# Side-chain replacements in a minibinder against a Cellulomonas protein

The target was the PTS EIIB type-1 domain-containing protein from Cellulomonas.

Target sequence: MDRDRGRGAVPRAARGTARGGGGGDVNDPGVSDEEIARALVALVGGVGNIEAVTSCAVRVRFVLRDFGAVDEDGVRGVPGVVMVARQAGQFQVVLGGRAIPVLRAVRGVLGA

Starting binder sequence: NPSPEYYYFSENPAKALLKELKKILKTGGYKKWAKKYGMPDPEKVKKDMEETVKELEEVLAKQ

Predicted complex (target, then binder):
């Protein structure tokens, strides 16, 4: 077990790995943006726990009713997650190049 | 510890993203990023990338 080394053996991204493709990891890393979005929505406590979602260039930002509903171990396992932070009243998931497509998919899950 | 609550990061993906963002910022590639993803304000994209670079450097330095 190589503890998130990012090559070959272990993490969601390192196994089956994103390859060079335009615009970060949007291309076929083995998991679609829609699958990532559905996982994140469930892991942050479901649609009922999400007050708002936005993104910047490389991260998705969730405003949550109850941060205690977040399954942090589950979020760590989501392919493409680089960093997770709580700041500015938000639960933020850094996804690099996948952030915008994942946001759009999250909004689709939420019916926006 | 006065740092924000960075509860999790993957070391190798964080290093890779840091390198990628620094290159994008140096080459002006954030304008292409904004266009590619339909973001109307490339300076906002740049600012977010700069902030993310600072955050990634901060978490990696605490190793």
């Amino acid at each position: 077990m190589d503890r998130d080394r990012g090559r070959g053996a272990v993490p969601r991204a390192a196994r089956g790995t994103a390859r060079g493709g335009g615009g970060g990891d949007v291309n076929d890393p083995g998991v679609s943006d829609e699958e990532i979005a559905r996982a994140l929505v469930a892991l942050v406590g479901g649609v009922g726990n999400i007050e708002a979602v936005t993104s910047c260039a490389v991260r998705v930002r969730f405003v949550l009713r109850d941060f205690g509903a977040v399954d942090e171990d589950g979020v760590r396992g989501v392919p493409g997650v680089v960093m997770v932070a709580r700041q500015a009243g938000q639960f933020q998931v850094v996804l690099g190049g996948r952030a915008i497509p994942v946001l759009r998919a999250v909004r689709g899950v939420l019916g926006a | 510890n006065p740092s924000p609550e960075y509860y999790y990061f993957s070391e190798n993906p964080a290093k890779a993203l840091l390198k990628e963002l620094k290159k994008i910022l140096k080459t002006g590639g954030y304008k292409k990023w904004a266009k590619k993803y339909g973001m109307p304000d490339p300076e906002k994209v740049k600012k977010d990338m700069e902030e993310t670079v600072k955050e990634l450097e901060e978490v990696l330095a605490k190793q």

All structures and effects described here were computed, and none was measured by experiment.

1. The first candidate changed Y to N at binder positions 7 and 8, and D to P at 48. Both tyrosines had made backbone hydrogen bonds with target V84, while D48 had formed salt bridges with target R59 and R61. Basically, the replacements pushed predicted binding downward, and the starting design remained the baseline. The binder shifted, the asparagines made almost no contact, and P48 touched only target C56. Lost strand pairing and a proline within a helix could each have contributed.

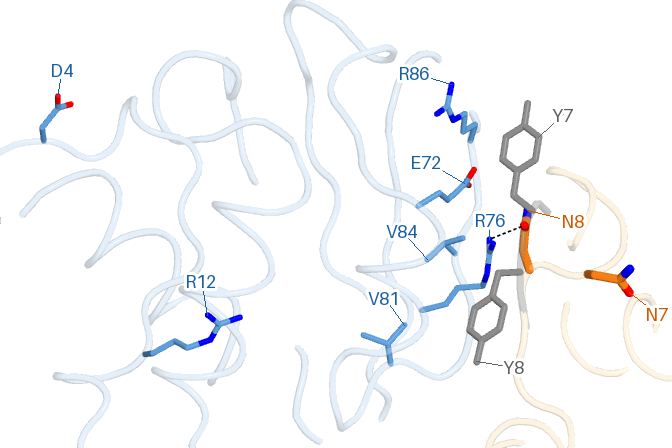
Y to N at positions 7 and 8 near target R76, V84 and R86, with old side chains gray, new ones orange and target residues blue. These views use one predicted model apiece and draw its polar contacts as dashes; only those that persist from model to model count as bonds in the text.

2. Y to N at position 6 was paired with Y to F at 37. Binder Y6 had rested on target A85, and Y37 on I100 and P101, with a hydrogen bond to the G97 backbone. The predicted effect was that binding became neither stronger nor weaker, so the baseline stood. N6 took over from binder E5 in pairing with the backbone of target R86. F37 kept the packing without the G97 bond, suggesting that the hydroxyl was dispensable.

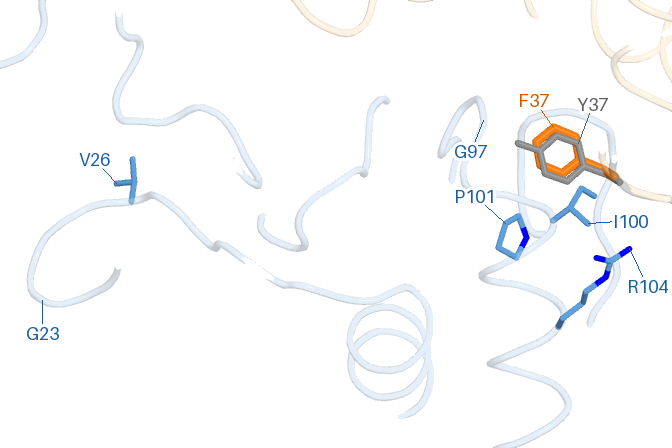
Y to F at position 37, beside target G97, I100, P101 and R104.

3. This candidate combined Y to W at position 8, F to V at 9 and Y to F at 37. In the binder's strand, Y8 had lain against target R76 and F9 against M83, while helical Y37 had covered I100 and P101. The variant showed greatly improved predicted binding and became the baseline, with all three replacements carried forward. W8 kept its predecessor's contacts and added packing against target M83 and V84, while V9 and F37 retained their packing partners. The broader indole ring was a plausible source of the gain, although it was not tested alone.

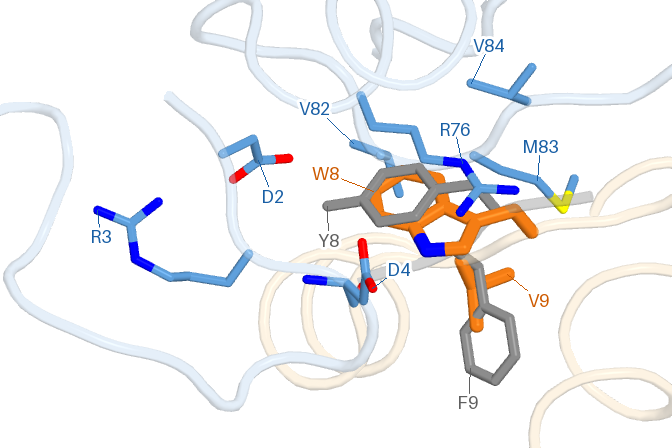
Y to W at position 8 and F to V at 9, with target R76, M83 and V84.

4. Three neighbours changed together: Y to D at position 6, Y to S at 7 and W to Q at 8. In the new baseline, Y6 had contacted target E72 and R86, Y7 had met M83, A85 and Q87, and W8 had covered R76, M83 and V84. The replacements left the binder's modelled hold much looser and were discarded. None of the new residues made a lasting contact, and the binder moved. Smaller polar groups apparently could not replace this aromatic surface.

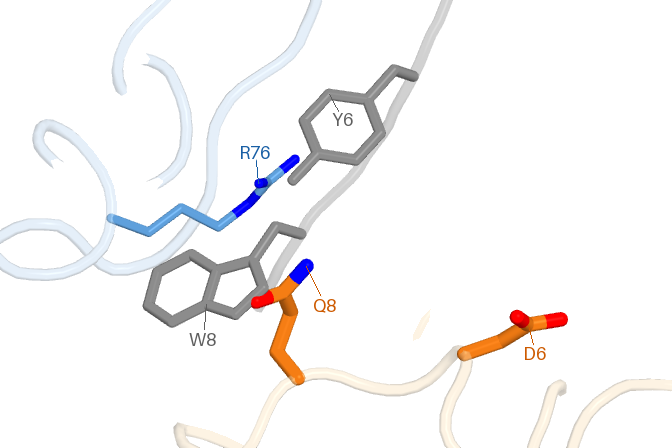
W to Q at position 8 and Y to D at 6, with target R76 and the old binder superimposed on the new pose.

5. Next came S to Y at position 3 and D to S at 48, where the baseline had touched target F67 and C56, respectively. After these replacements, the computed affinity was about the same, and neither was kept. Y3 reached further, to target G68 and R86, and S48 hydrogen-bonded to the A57 backbone. Extra contacts thus brought no evident benefit, and a negative charge at 48 appeared unnecessary.

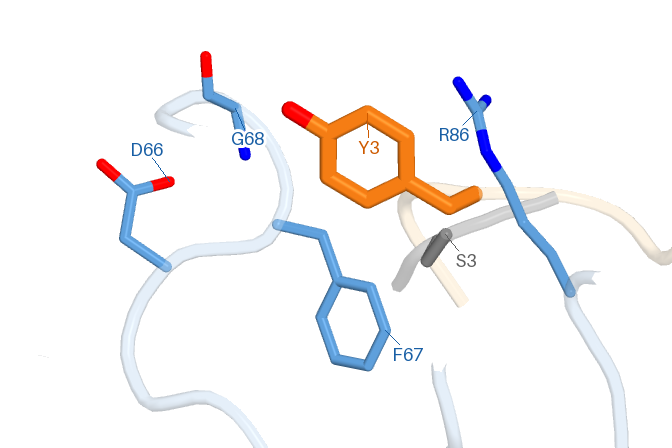
S to Y at position 3, near target F67, G68 and R86.

6. The replacements were W to S at position 8, M to L at 39 and D to E at 48. W8 had spanned target R76, M83 and V84, loop residue M39 had met A57 and I100, and D48 had touched C56. Together they pushed predicted binding below the baseline and were dropped. S8 hydrogen-bonded to R76 and kept the backbone pairing, but lost the packing on M83 and V84. L39 only grazed its partners, and E48 bonded to the A57 backbone. The added hydrogen bonds probably did not repay the lost nonpolar contact.

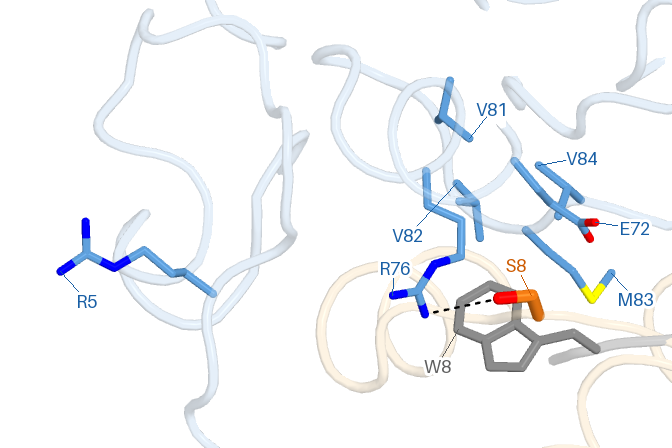
W to S at position 8, with target R76, M83 and V84.

7. This candidate carried W to Y at position 8, P to F at 13 and V to L at 45. W8 had covered target R76, M83 and V84, P13 had rested on V82, and V45 had scarcely reached A57. The predicted effect was much weaker binding, so the baseline was retained. F13 added contact with target G80 and L45 settled against A57, but Y8 packed only against R76. This again pointed to the value of the indole, although the two bulkier helix residues may also have cost something.

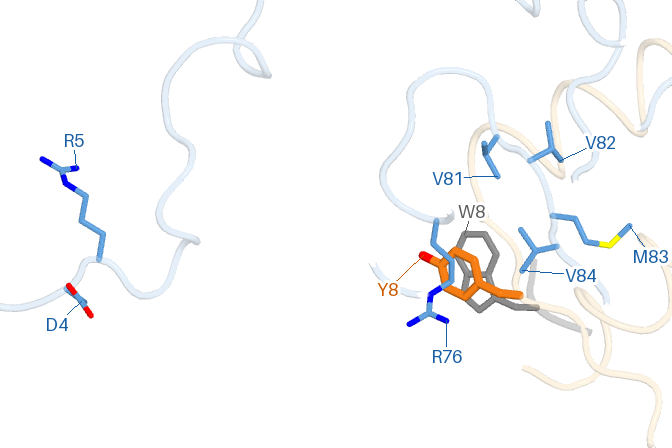
W to Y at position 8, beside target R76, V82, M83 and V84.

8. Y to H at position 7 accompanied A to W at 14 and E to D at 55. Y7 had contacted target M83, A85 and Q87, A14 had brushed V82, and E55 had bonded to R59 and Q87. The variant showed sharply reduced binding in the prediction and was set aside. W14 engaged V82 and D55 kept the R59 salt bridge, but the binder shifted and H7 had no stable partner. Either losing the tyrosine or crowding at 14 might have displaced the strand.

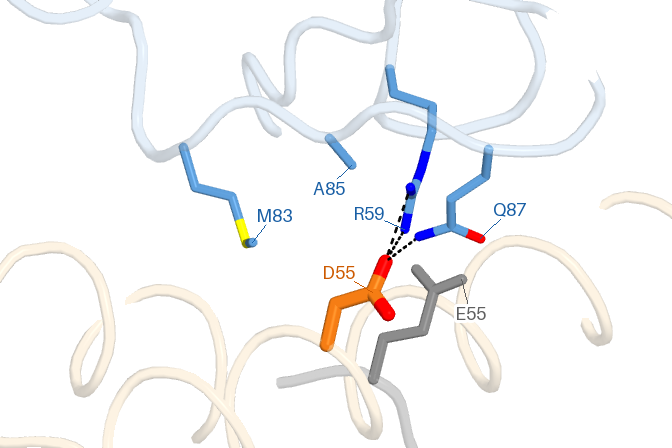
E to D at position 55, with target R59, M83 and Q87.

9. F to Y at position 37 was combined with M to E at 39. F37 had lain on target I100 and P101, and M39 on A57 and I100. The pair left the predicted hold looser than that of the baseline, which stayed. Y37 touched only I100, and E39 made no persistent contact. Since tyrosine at 37 had seemed comparable to phenylalanine in candidate 2, a charge beside this nonpolar patch was the likelier cause.

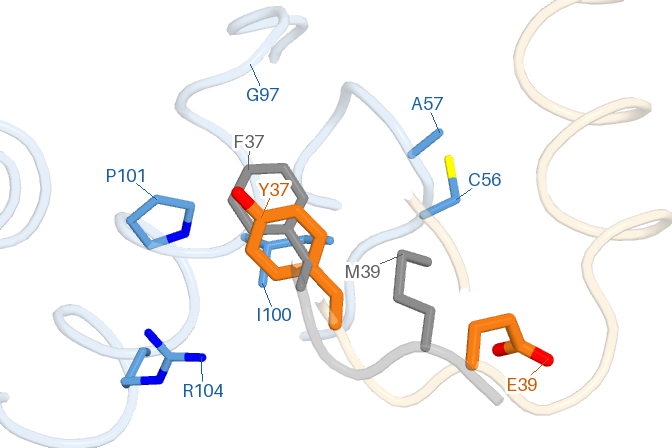
F to Y at position 37 and M to E at 39, near target A57, I100 and P101.

10. The changes were E to K at position 11, P to R at 13 and L to H at 56. E11 had lacked a regular partner, whereas P13 had touched target V82 and L56 had touched M83. Afterwards the computed affinity was far lower, and the candidate was rejected. K11 remained unengaged, R13 added a hydrogen bond to the target V81 backbone, and H56 met M83 and V94. These contacts did not explain the decline.

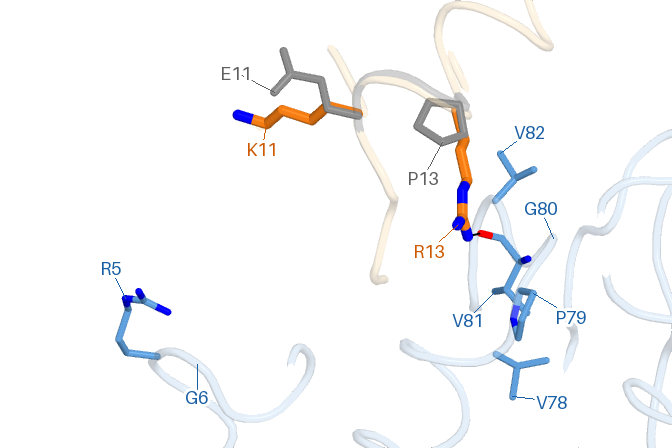
P to R at position 13 and E to K at 11, with target G80, V81 and V82.

11. Y to Q at position 7 came with F to D at 37. Y7 had engaged target M83, A85 and Q87, while F37 had covered I100 and P101. The replacements drove expected binding steeply downward and were not adopted. Q7 retained only M83, D37 only I100, and binder W33 lost its hydrogen bond to target A57. Removing rings from two separate parts of the interface probably weakened the packing, though their shares could not be separated.

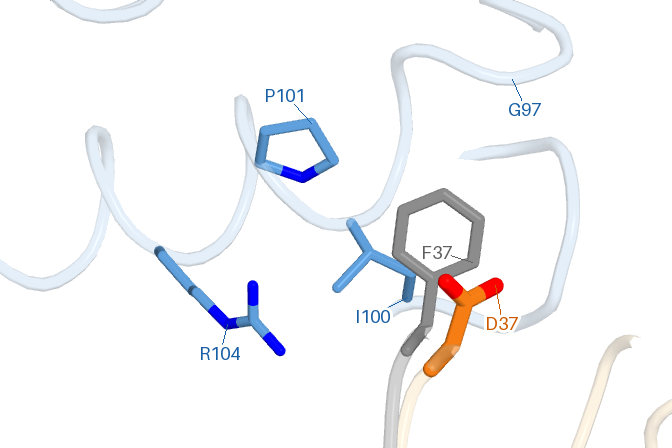
F to D at position 37, beside target I100, P101 and R104.

12. Two helix residues were enlarged, A to L at position 14 and T to Y at 52. A14 had lightly touched target V82, and T52 had sat against V58 while hydrogen-bonding to R59. The computed effect was far weaker binding, and the baseline stood. The binder could not be placed reliably, so its new contacts were unknown. Crowding was a possible cause.

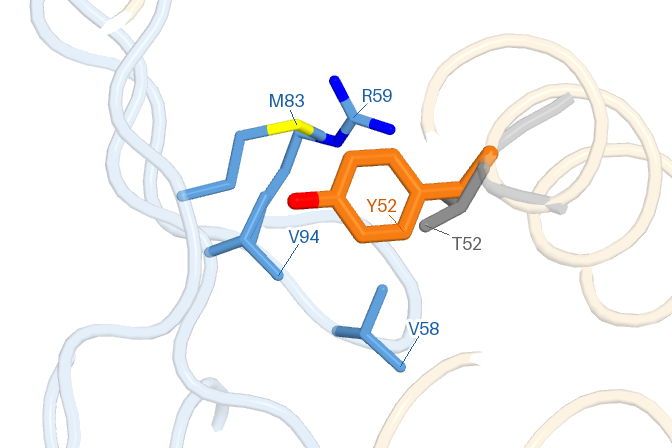
T to Y at position 52, with the variant superimposed on the earlier pose near target V58, R59, M83 and V94.

13. This candidate introduced E to N at position 5, W to Y at 8 and W to F at 33. E5 had touched target Q87, and W8 had covered R76, M83 and V84. W33 had packed against target A57, V58, G96 and G97 and bonded to the A57 backbone. The variant showed greatly reduced modelled binding and was discarded. N5 paired with the backbone of target R86, but Y8 kept only R76 and F33 only its packing on A57. Both smaller rings probably covered too little, and phenylalanine also lacks the indole hydrogen-bond donor.

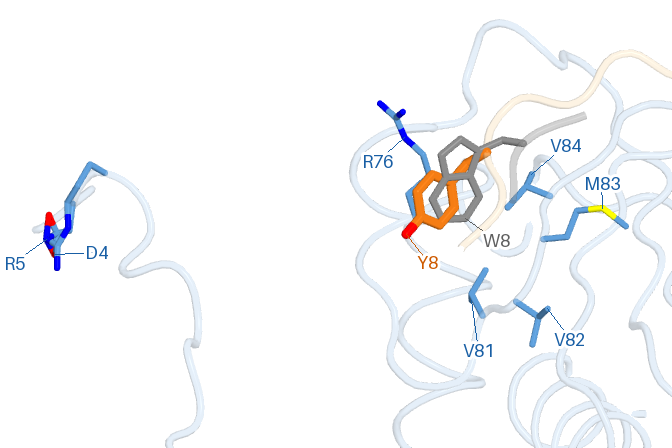
W to Y at position 8, with target R76, M83 and V84.

14. Y to N at position 6 was joined by K to R at 32. Y6 had packed against and hydrogen-bonded to target E72 and R86, while K32 had made no consistent contact. The pair left the binder's predicted hold tighter, and both replacements entered the baseline. N6 kept just the backbone bond with R86, and R32 found no steady partner, so the contacts offered no explanation. The same replacement at 6 had appeared in the neutral candidate 2, suggesting that the gain depended on R32 or on the surrounding sequence.

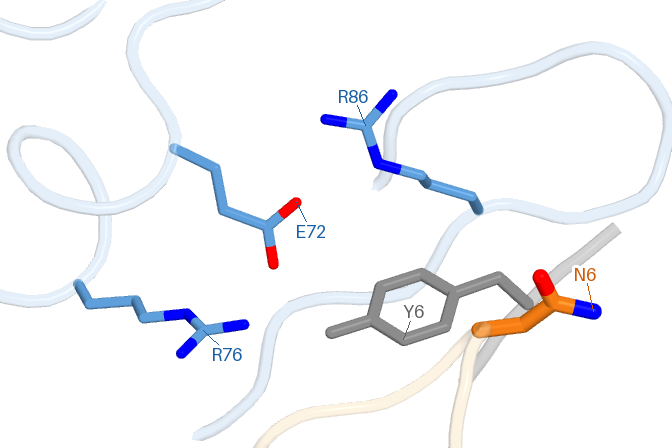
Y to N at position 6, near target E72, R76 and R86.

15. P to A at position 13 was tested with D to E at 48. The old residues had touched target V82 and C56, respectively. After the replacements, the expected affinity was essentially that of the baseline, which was kept. A13 still met V82, and E48 added a bond to the target A57 backbone. A small nonpolar residue seemed sufficient at 13.

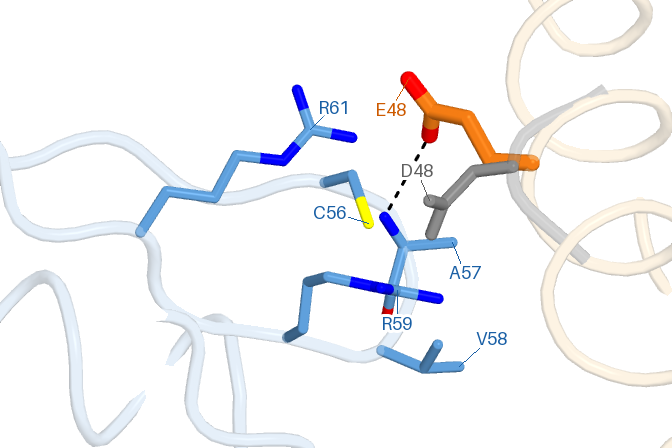
D to E at position 48, beside target C56, A57 and R59.

16. This candidate combined K to R at position 23, M to L at 39 and D to E at 48. K23 had had no stable partner, M39 had touched target I100, and D48 had touched C56. Predicted binding basically did not move, and the baseline stayed. R23 remained unengaged, L39 preserved the I100 contact, and E48 again bonded to the target A57 backbone. Tolerance of L39 and E48 here implicated serine at 8 in the decline of candidate 6.

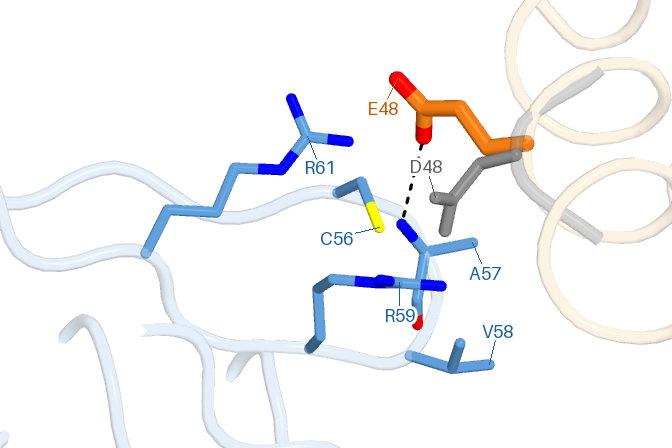
D to E at position 48, with target C56, A57, V58, R59 and R61.

The best design overall was candidate 14, which carried Y to N at position 6, Y to W at 8, F to V at 9, K to R at 32 and Y to F at 37. Its predicted binding was far better than that of the starting design, and its interface was modelled with confidence.

Final binder sequence: NPSPENYWVSENPAKALLKELKKILKTGGYKRWAKKFGMPDPEKVKKDMEETVKELEEVLAKQ

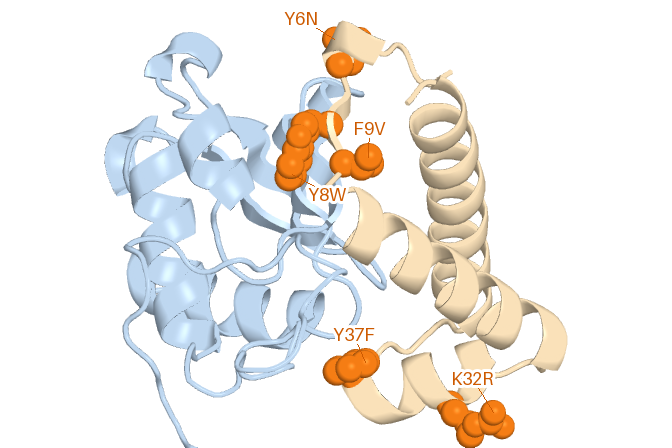
The final complex, with the target pale blue, the binder pale orange and side chains that differ from the start as orange spheres.

The predictions favored a binder whose backbone at positions 6, 8 and 10 paired with target R86, V84 and V82. Along this stretch they favored tryptophan at 8, against target R76 and V84, and tyrosine at 7, against M83, A85 and Q87. Asparagine sufficed at 6 and valine at 9. A second group of binder residues covered the target surface around A57, G97 and I100: tryptophan at 33, an aromatic ring at 37, and methionine or leucine at 39. Binder T52 and E55 supplied polar partners for target R59, and L56 lay against M83, while position 48 accepted aspartate, glutamate or serine.

The predictions disfavored candidates with smaller polar residues at 7 and 8, acidic residues at 37 or 39, bulky residues at 13, 14 or 52, phenylalanine at 33, proline at 48 or histidine at 56. Because every candidate contained several replacements, each of these preferences remained an inference from combinations.